# Fitting a helical minibinder to a DUF4157 protein

The target is a DUF4157 domain-containing protein from Candidatus Jorgensenbacteria, and the binder is a 75-residue minibinder.

Target sequence: MGSRNMKKIAFVLNLPWSLAGLFYSLLMLPRNIKTDKLQFVMVLRVRRLWINEVVLRRRVRGFTLGNTILLSDVADNNTYDHEIVHVRQFMKEPFIFPLFYCFEFIKHGYQNSKYEKEAYQRTNE

Starting binder sequence: SKLKEIKEEFKEIFDIMKKSGSPALSKIYTTSERLFNEVMEAVFGDDDDEDKEEKLEQLEEVLEFFKEVIEDVLN

In silico complex, binder last:
Amino acid sequence: MGSRNMKKIAFVLNLPWSLAGLFYSLLMLPRNIKTDKLQFVMVLRVRRLWINEVVLRRRVRGFTLGNTILLSDVADNNTYDHEIVHVRQFMKEPFIFPLFYCFEFIKHGYQNSKYEKEAYQRTNE
Amino acid sequence: SKLKEIKEEFKEIFDIMKKSGSPALSKIYTTSERLFNEVMEAVFGDDDDEDKEEKLEQLEEVLEFFKEVIEDVLN
């Protein structure tokens, strides 16, 4: 990412998504809320990402929307490292990244998405 | 109260977003603010949980960071 001023601009452009993420986390009852001003992220820990788990019908450890990261009770450092990559992707293409993600997901699926491959550092995350 | 202060901070942020948008976007943001306030009351309203105040302080830090970055970009 470029200068801190460029990161501030990207952060502001992502605000609609980041606020949506914050609201989403409130629905799942956050246990802990931390702000990392250097990384431009808000990390909210919830007991379970139960909305995601109902929709996807599987265990979900982490979720990113804009500059907001949600982590479940079973998340670990690998989970956070995965989600912070998604924040960086959001910062590279501020505001519009969800459209690129959705096109990539529709075309290639989760496992073959270039955005998910970038977030995984090993073959099994 | 801390809850009232947080609602006011959210209103300030939503007001900034509404100034930059169309009338349709403004209505979406107004509806979003109302829903946010309802969820805040449901989650933090009459709960005597001691962790409530810590969570509200942590949430206030998030909103203050939002406002700080917005001010830096606009100024």

The site centres on a hydrophobic helical surface of the target that includes Phe11, Val12, Leu15, Pro16, Leu19, Leu22, Phe23, Leu26 and Leu27. The target's strands add Ile33, Thr35, Phe40 and Met42, while its Lys8 and Lys37 supply positive charge.

All structures and binding outcomes here are computed rather than measured. Each step mutates the working design, meaning the best binder so far, and is compared with it.

## The target's helices and neighbouring strand

Step 1. What impact does Ser32→Leu have on binding strength?

Prediction: Binding strength increases. Ser32, in binder helix 2, has no steady target contact, whereas leucine rests against target Pro16 and Phe23. Covering this nonpolar patch probably explains the gain. Binder Tyr29 also picks up target Pro16 and Leu19, as binder Met17 leaves them for target Leu15. Leu32 joins the working design.

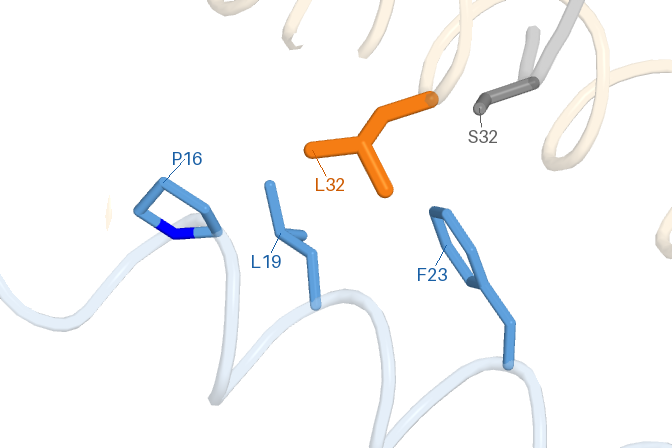
Ser32→Leu, with the old side chain in gray, the new one in orange, and target Pro16, Leu19 and Phe23 in blue. Only one of the repeated predictions is pictured each time, with dashes for its possible hydrogen bonds; the text goes by what most predictions agree on, which may be fewer bonds.

Step 2. Does the variant with Phe44→Trp and Gln58→Ile retain less affinity than the working design?

Prediction: Yes, far less. Either ring at binder position 44 touches target Leu26. In helix 3, Ile58 adds contacts with target Pro30 and Asn32 but cannot form glutamine's hydrogen bond to the backbone of target Ile33. That loss may matter, although the two mutations cannot be separated. Neither is kept.

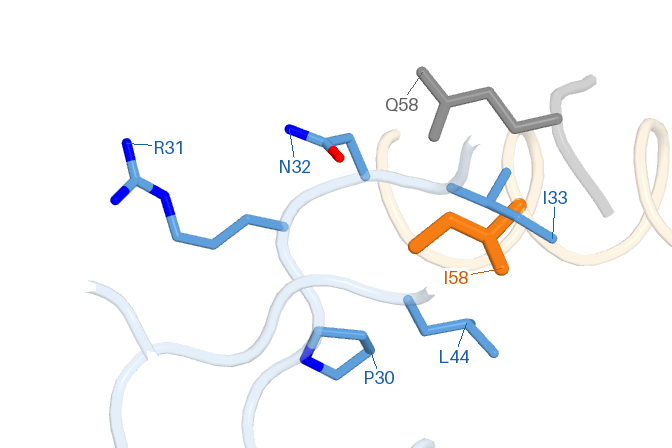
Gln58→Ile beside target Pro30, Arg31, Asn32 and Ile33.

Step 3. Relative to the working design, is the Val39→Ile variant a tighter or a looser binder?

Prediction: Neither; affinity is about the same. Val39 in helix 2 already meets target Leu26 and Leu27. Isoleucine's extra carbon also reaches target Phe23, to no clear benefit, so valine stays.

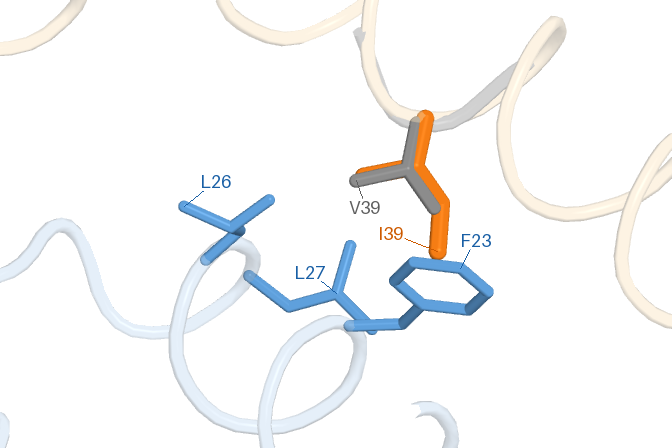
Val39→Ile with target Phe23, Leu26 and Leu27.

Step 4. What is the effect of Glu61→Lys on binding?

Prediction: Neutral. Both side chains only graze target Thr35 from helix 3, which may be why reversing the charge matters so little. Glu61 remains.

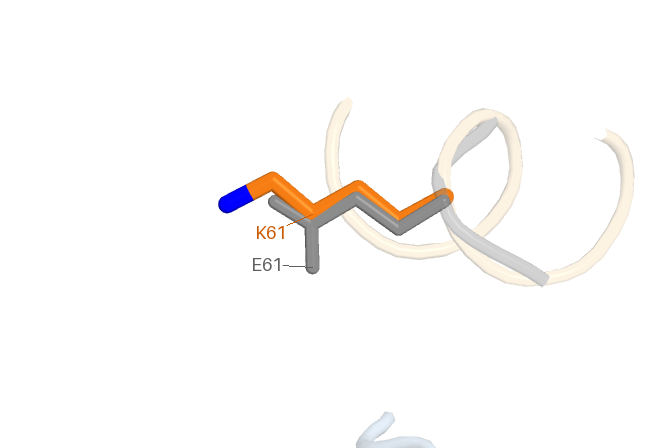
Glu61→Lys, with no target residue close enough to draw.

## Along binder helix 3 and its flanks

Step 5. How does Ile70→Trp affect binding strength?

Prediction: Binding strength drops sharply. Ile70 lies against target Leu15, but tryptophan meets target Val12 instead, and binder Leu32 loses target Pro16. The double ring seems too bulky here, disturbing the packing beyond its own helix. Ile70 stays.

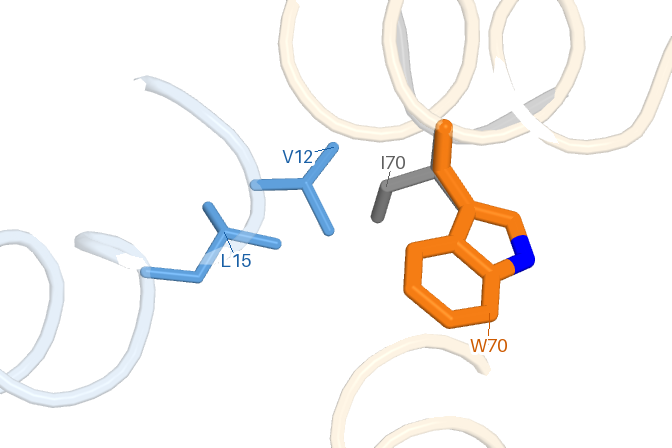
Ile70→Trp near target Val12 and Leu15.

Step 6. Does the binder hold less affinity with Glu68→Arg and Val69→Ile?

Prediction: No, it holds about the same. Arginine replaces a salt bridge to target Lys37 with a nearby like charge. Ile69 keeps valine's contacts with target Lys8 and Phe11 and adds target Phe40. The effects may cancel, or both may be small. Neither mutation is adopted.

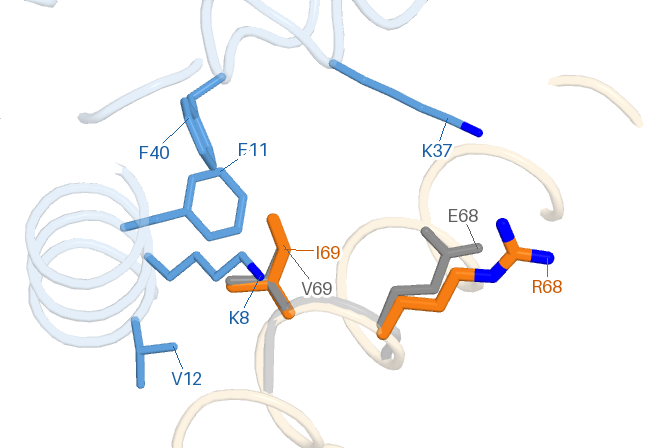
Glu68→Arg and Val69→Ile among target Lys8, Phe11, Lys37 and Phe40.

Step 7. Is the Val73→Asp variant tighter or looser than the working design?

Prediction: Looser. Near the end of helix 3, valine nestles among target Lys8, Ile9 and Val12, and aspartate keeps only the last of these. It forms no salt bridge with the lysine, so it probably sacrifices hydrophobic packing for little return. Val73 is retained.

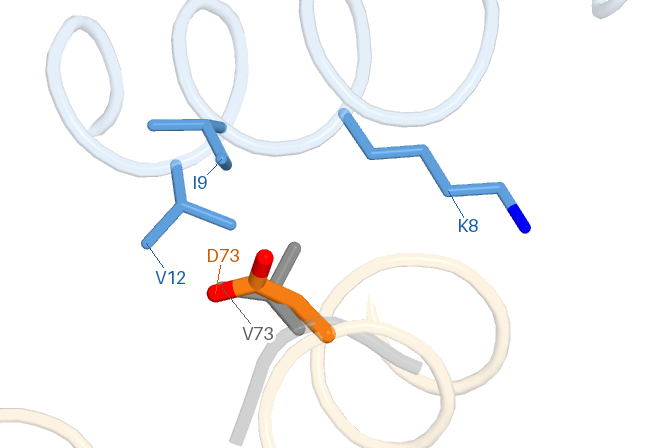
Val73→Asp beside target Lys8, Ile9 and Val12.

Step 8. What is the combined effect of Gln58→Val and Val69→Phe on binding?

Prediction: Negative. Val58 touches target Asn32 and Ile33 but lacks glutamine's hydrogen bond to the backbone. Phe69 keeps target Phe11 while exchanging target Lys8 for Lys37 and Phe40. The missing bond, the larger ring or both could be responsible, and the pair is dropped.

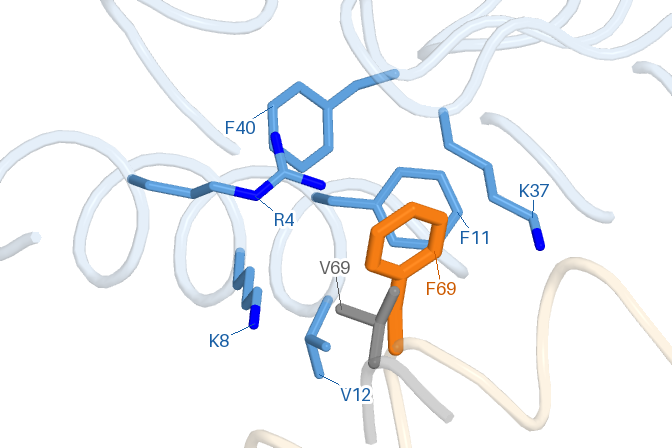
Val69→Phe with target Lys8, Phe11, Lys37 and Phe40.

Step 9. What do Phe14→Tyr and Glu61→Leu do to binding strength?

Prediction: Binding strength is essentially unaffected. Either ring at position 14, in helix 1, only brushes target Leu19 and Phe23, and Leu61 gives up a marginal contact with target Thr35. Both positions appear peripheral in this design, which goes forward unchanged.

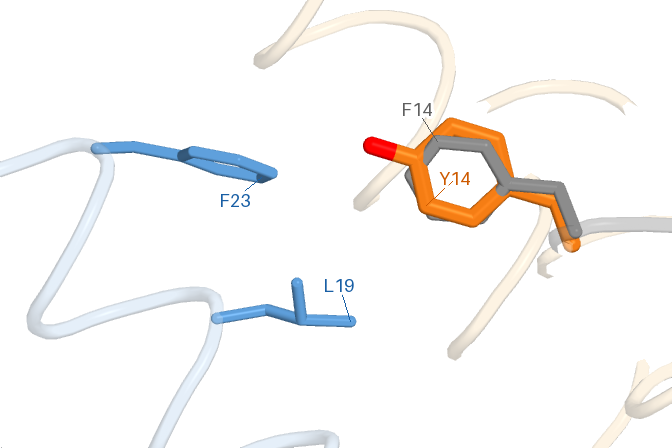
Phe14→Tyr near target Leu19 and Phe23.

Step 10. Does the variant with Gln58→Tyr and Phe65→Tyr retain less affinity?

Prediction: Yes, much less. Tyr58 reaches more of the target, including Leu22 and Leu26, and hydrogen-bonds to target Ser25, but the bond to the target's Ile33 backbone disappears. Tyr65 bonds to the backbone of target Val41 while leaving target Phe11 and Phe40. The new contacts seem a poor substitute for the original hydrogen bond and aromatic packing. Neither tyrosine is kept.

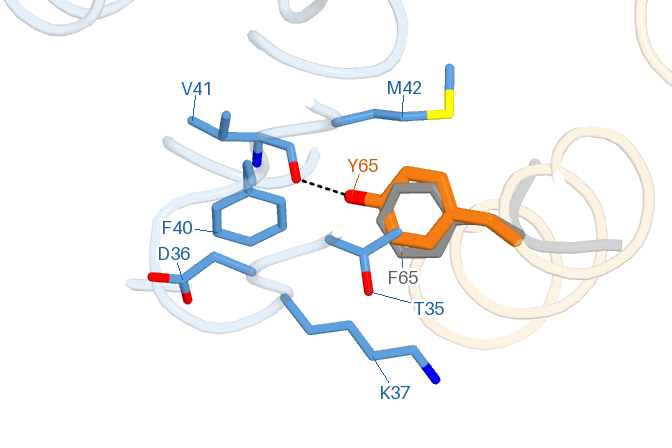
Phe65→Tyr near target Thr35, Lys37, Phe40, Val41 and Met42, with the old binder laid onto the new pose.

## Across the target's hydrophobic face

Step 11. Do Leu25→Val and Phe66→Leu make a tighter or a looser binder?

Prediction: Tighter. In helix 2, Val25 loses leucine's faint contact with target Pro16. In helix 3, Phe66 touches target Phe11, Leu15, Leu19 and Met42, while Leu66 keeps only the first. Elsewhere, binder Val43 gains target Leu26 and Leu27, and binder Val62 gains target Thr35, so the helices may settle more favorably. Both mutations enter the working design.

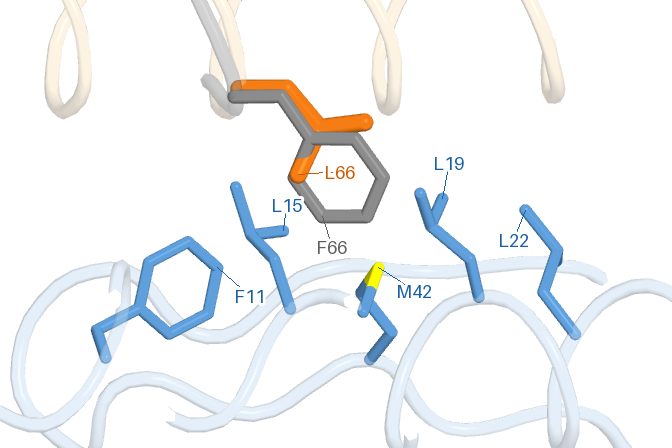
Phe66→Leu among target Phe11, Leu15, Leu19, Leu22 and Met42.

Step 12. How does the reversal Leu66→Phe affect binding?

Prediction: Neutral. The ring recovers target Leu15, Leu19 and Met42 without a clear advantage. This suggests that Leu25→Val matters more in the previous step, though its own contacts do not explain why. The working design keeps Val25 and Leu66.

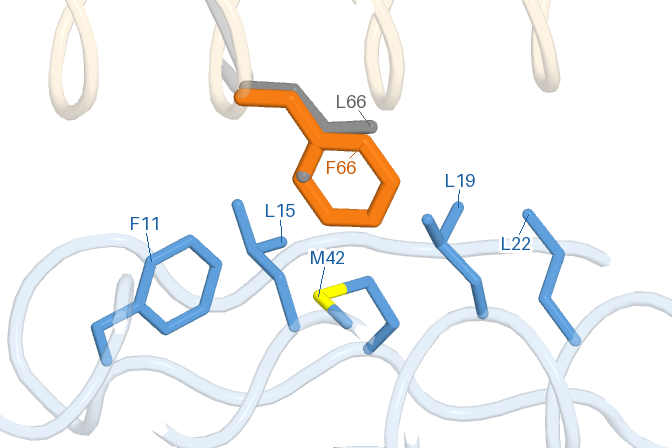
Leu66→Phe among target Phe11, Leu15, Leu19, Leu22 and Met42.

Step 13. What impact do Tyr29→Trp and Val39→Thr have on binding strength?

Prediction: Binding strength decreases. In helix 2, Trp29 adds target Leu15 and Leu19 to tyrosine's contact with target Pro16. Thr39 keeps valine's partners, target Phe23, Leu26 and Leu27, but places a hydroxyl among them. Burying that polar group could be costly, as could the tryptophan's bulk. Both are set aside.

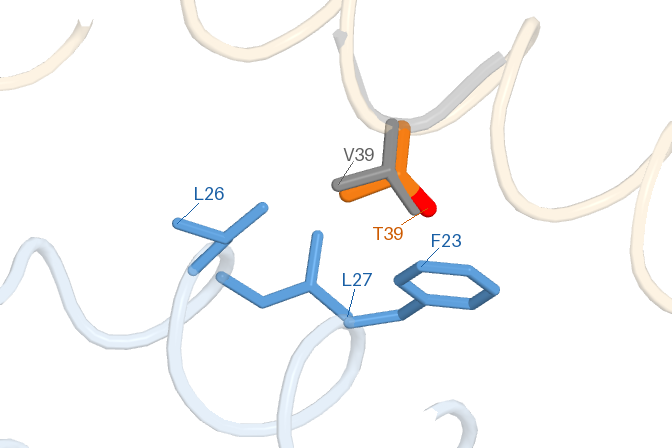
Val39→Thr beside target Phe23, Leu26 and Leu27.

Step 14. Does pairing Tyr29→Trp with Leu32→Ala leave less affinity than the working design has?

Prediction: Yes, it leaves less. Trp29 touches target Pro16 and Leu19, but Ala32 loses leucine's hold on target Pro16 and Phe23. That fits step 1, although tryptophan is shared with step 13 and may also contribute. Tyr29 and Leu32 stay.

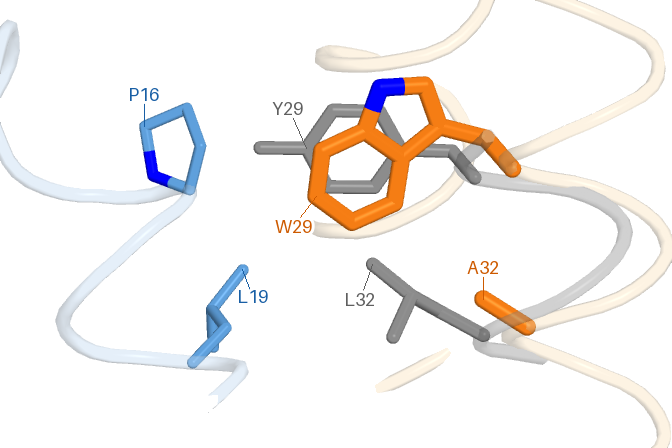
Tyr29→Trp and Leu32→Ala near target Pro16 and Leu19, with the old binder laid onto the new pose.

Step 15. Is the binder tighter or looser with Glu61→Leu alone?

Prediction: Neither; affinity roughly matches the working design. Leucine, like glutamate, merely skims target Thr35, apparently finding little surface to bury. It is not carried forward.

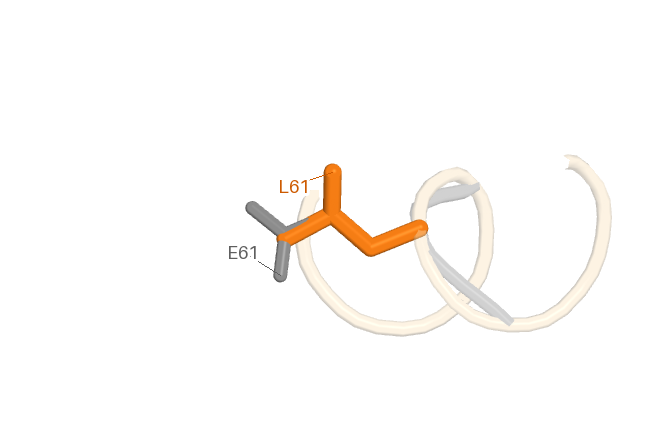
Glu61→Leu, with no target residue near enough to show.

Step 16. What is the effect of Ile6→Val with Tyr29→Phe on binding?

Prediction: Neutral. Position 6, in helix 1, makes no steady target contact with either side chain. Phe29 keeps target Pro16 and adds target Leu15, suggesting that tyrosine's hydroxyl is dispensable. The working design is unchanged.

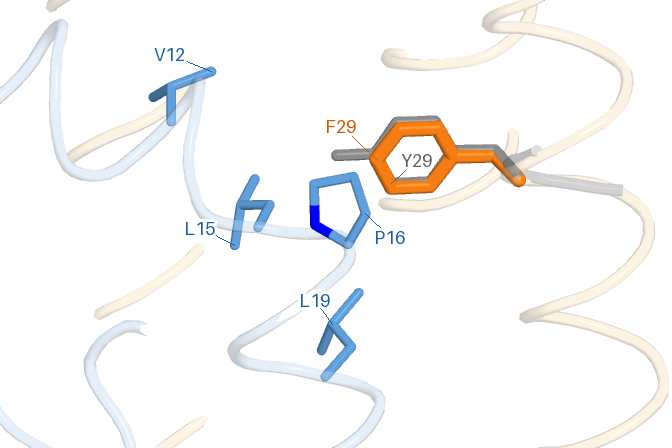
Tyr29→Phe with target Val12, Leu15, Pro16 and Leu19.

## The target's Pro30 loop and the surfaces on either side

Step 17. How do Asp48→Met and Lys55→Ile change binding strength?

Prediction: Binding strength increases. Lys55, in helix 3, only grazes target Pro30, Arg31 and Ile33, whereas isoleucine settles against target Leu29 and Pro30. This hydrophobic match is a plausible cause. Position 48, in a binder loop, has no steady target contact before or after, but could act indirectly. Both mutations are carried forward.

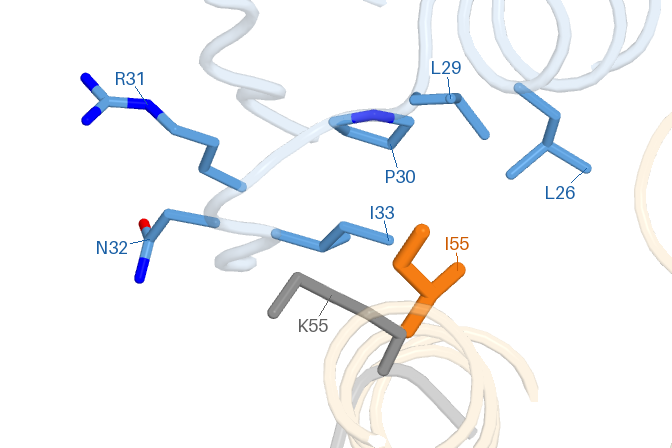
Lys55→Ile beside target Leu29, Pro30, Arg31 and Ile33.

Step 18. Does the variant with Gln58→Phe and Glu61→Met retain less affinity?

Prediction: Yes, far less. The variant cannot be placed reliably on the target, so its contacts are unknown. Glu61 is only a glancing neighbour of target Thr35, but Gln58 hydrogen-bonds to the backbone of target Ile33, which a phenylalanine side chain cannot do. That may be the decisive loss. Neither mutation is kept.

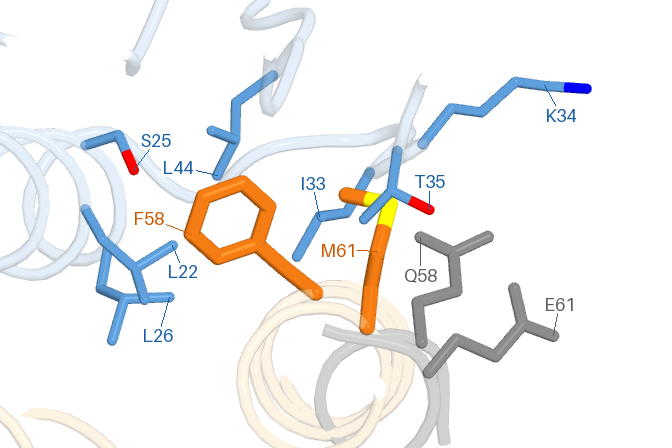
Gln58→Phe and Glu61→Met near target Leu22, Ser25, Ile33 and Thr35, with the variant laid onto the earlier design's pose.

Step 19. Relative to the working design, do Phe10→Asn and Tyr29→Phe give a tighter or a looser binder?

Prediction: Looser. Phe10, in helix 1, leans on target Leu22 and Phe23, and the small, polar asparagine loses both. Phe29 keeps target Pro16 and adds target Leu15 and Leu19. Since Phe29 is tolerated in step 16, Asn10 is the likelier cause, though it is not tested alone. The pair is dropped.

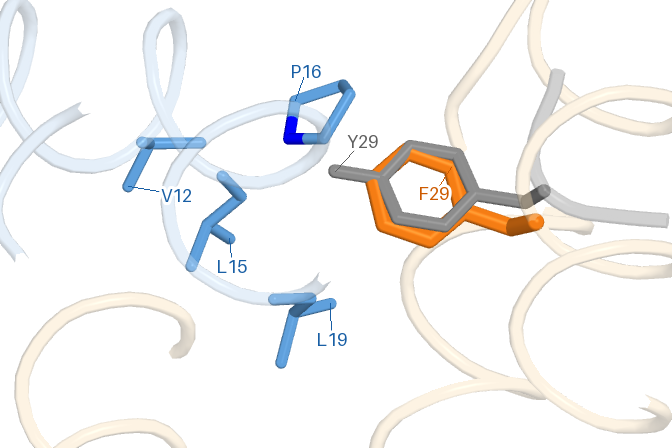
Tyr29→Phe near target Val12, Leu15, Pro16 and Leu19.

## The whole interface

The best design overall comes from step 17 and carries Leu25→Val, Ser32→Leu, Asp48→Met, Lys55→Ile and Phe66→Leu. It is predicted to bind far better than the starting binder, with a confidently modelled interface.

Final binder sequence: SKLKEIKEEFKEIFDIMKKSGSPAVSKIYTTLERLFNEVMEAVFGDDMDEDKEEILEQLEEVLEFLKEVIEDVLN

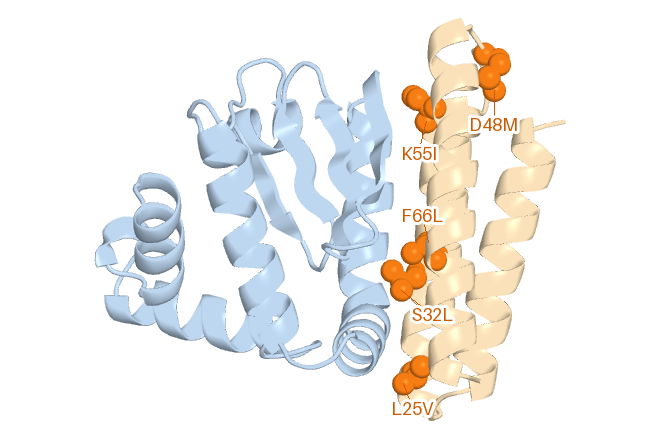
The final complex, with the target in pale blue, the binder in pale orange and side chains that differ from the start as orange spheres.

For this target, the predictions favor a broad hydrophobic face with closely fitted side chains. On binder helix 2, that means leucine at 32 and tyrosine or phenylalanine at 29 over target Pro16, plus valine or isoleucine at 39 and valine at 43 against target Leu26 and Leu27. Binder Phe10 appears to support them by covering target Leu22 and Phe23.

On helix 3, the favored design sets Ile55 against the target's loop, Phe65 against target Phe11 and Phe40, and aliphatic residues at 69, 70 and 73 along the target's helical surface. Gln58 supplies a hydrogen bond to the backbone of target Ile33. Every variant replacing it is predicted to bind less well, though each carries a second mutation. Binder position 66 accepts leucine or phenylalanine, and 61 tolerates glutamate, lysine or leucine.

The predictions argue directly against tryptophan at binder position 70 and aspartate at 73. Paired mutations add caution about polar residues at 10 and 39, alanine at 32, tyrosine at 65 and extra bulk at 29, 44 or 69. Extra contacts alone do not reliably improve predicted binding; matching each patch in size and polarity appears to count for more.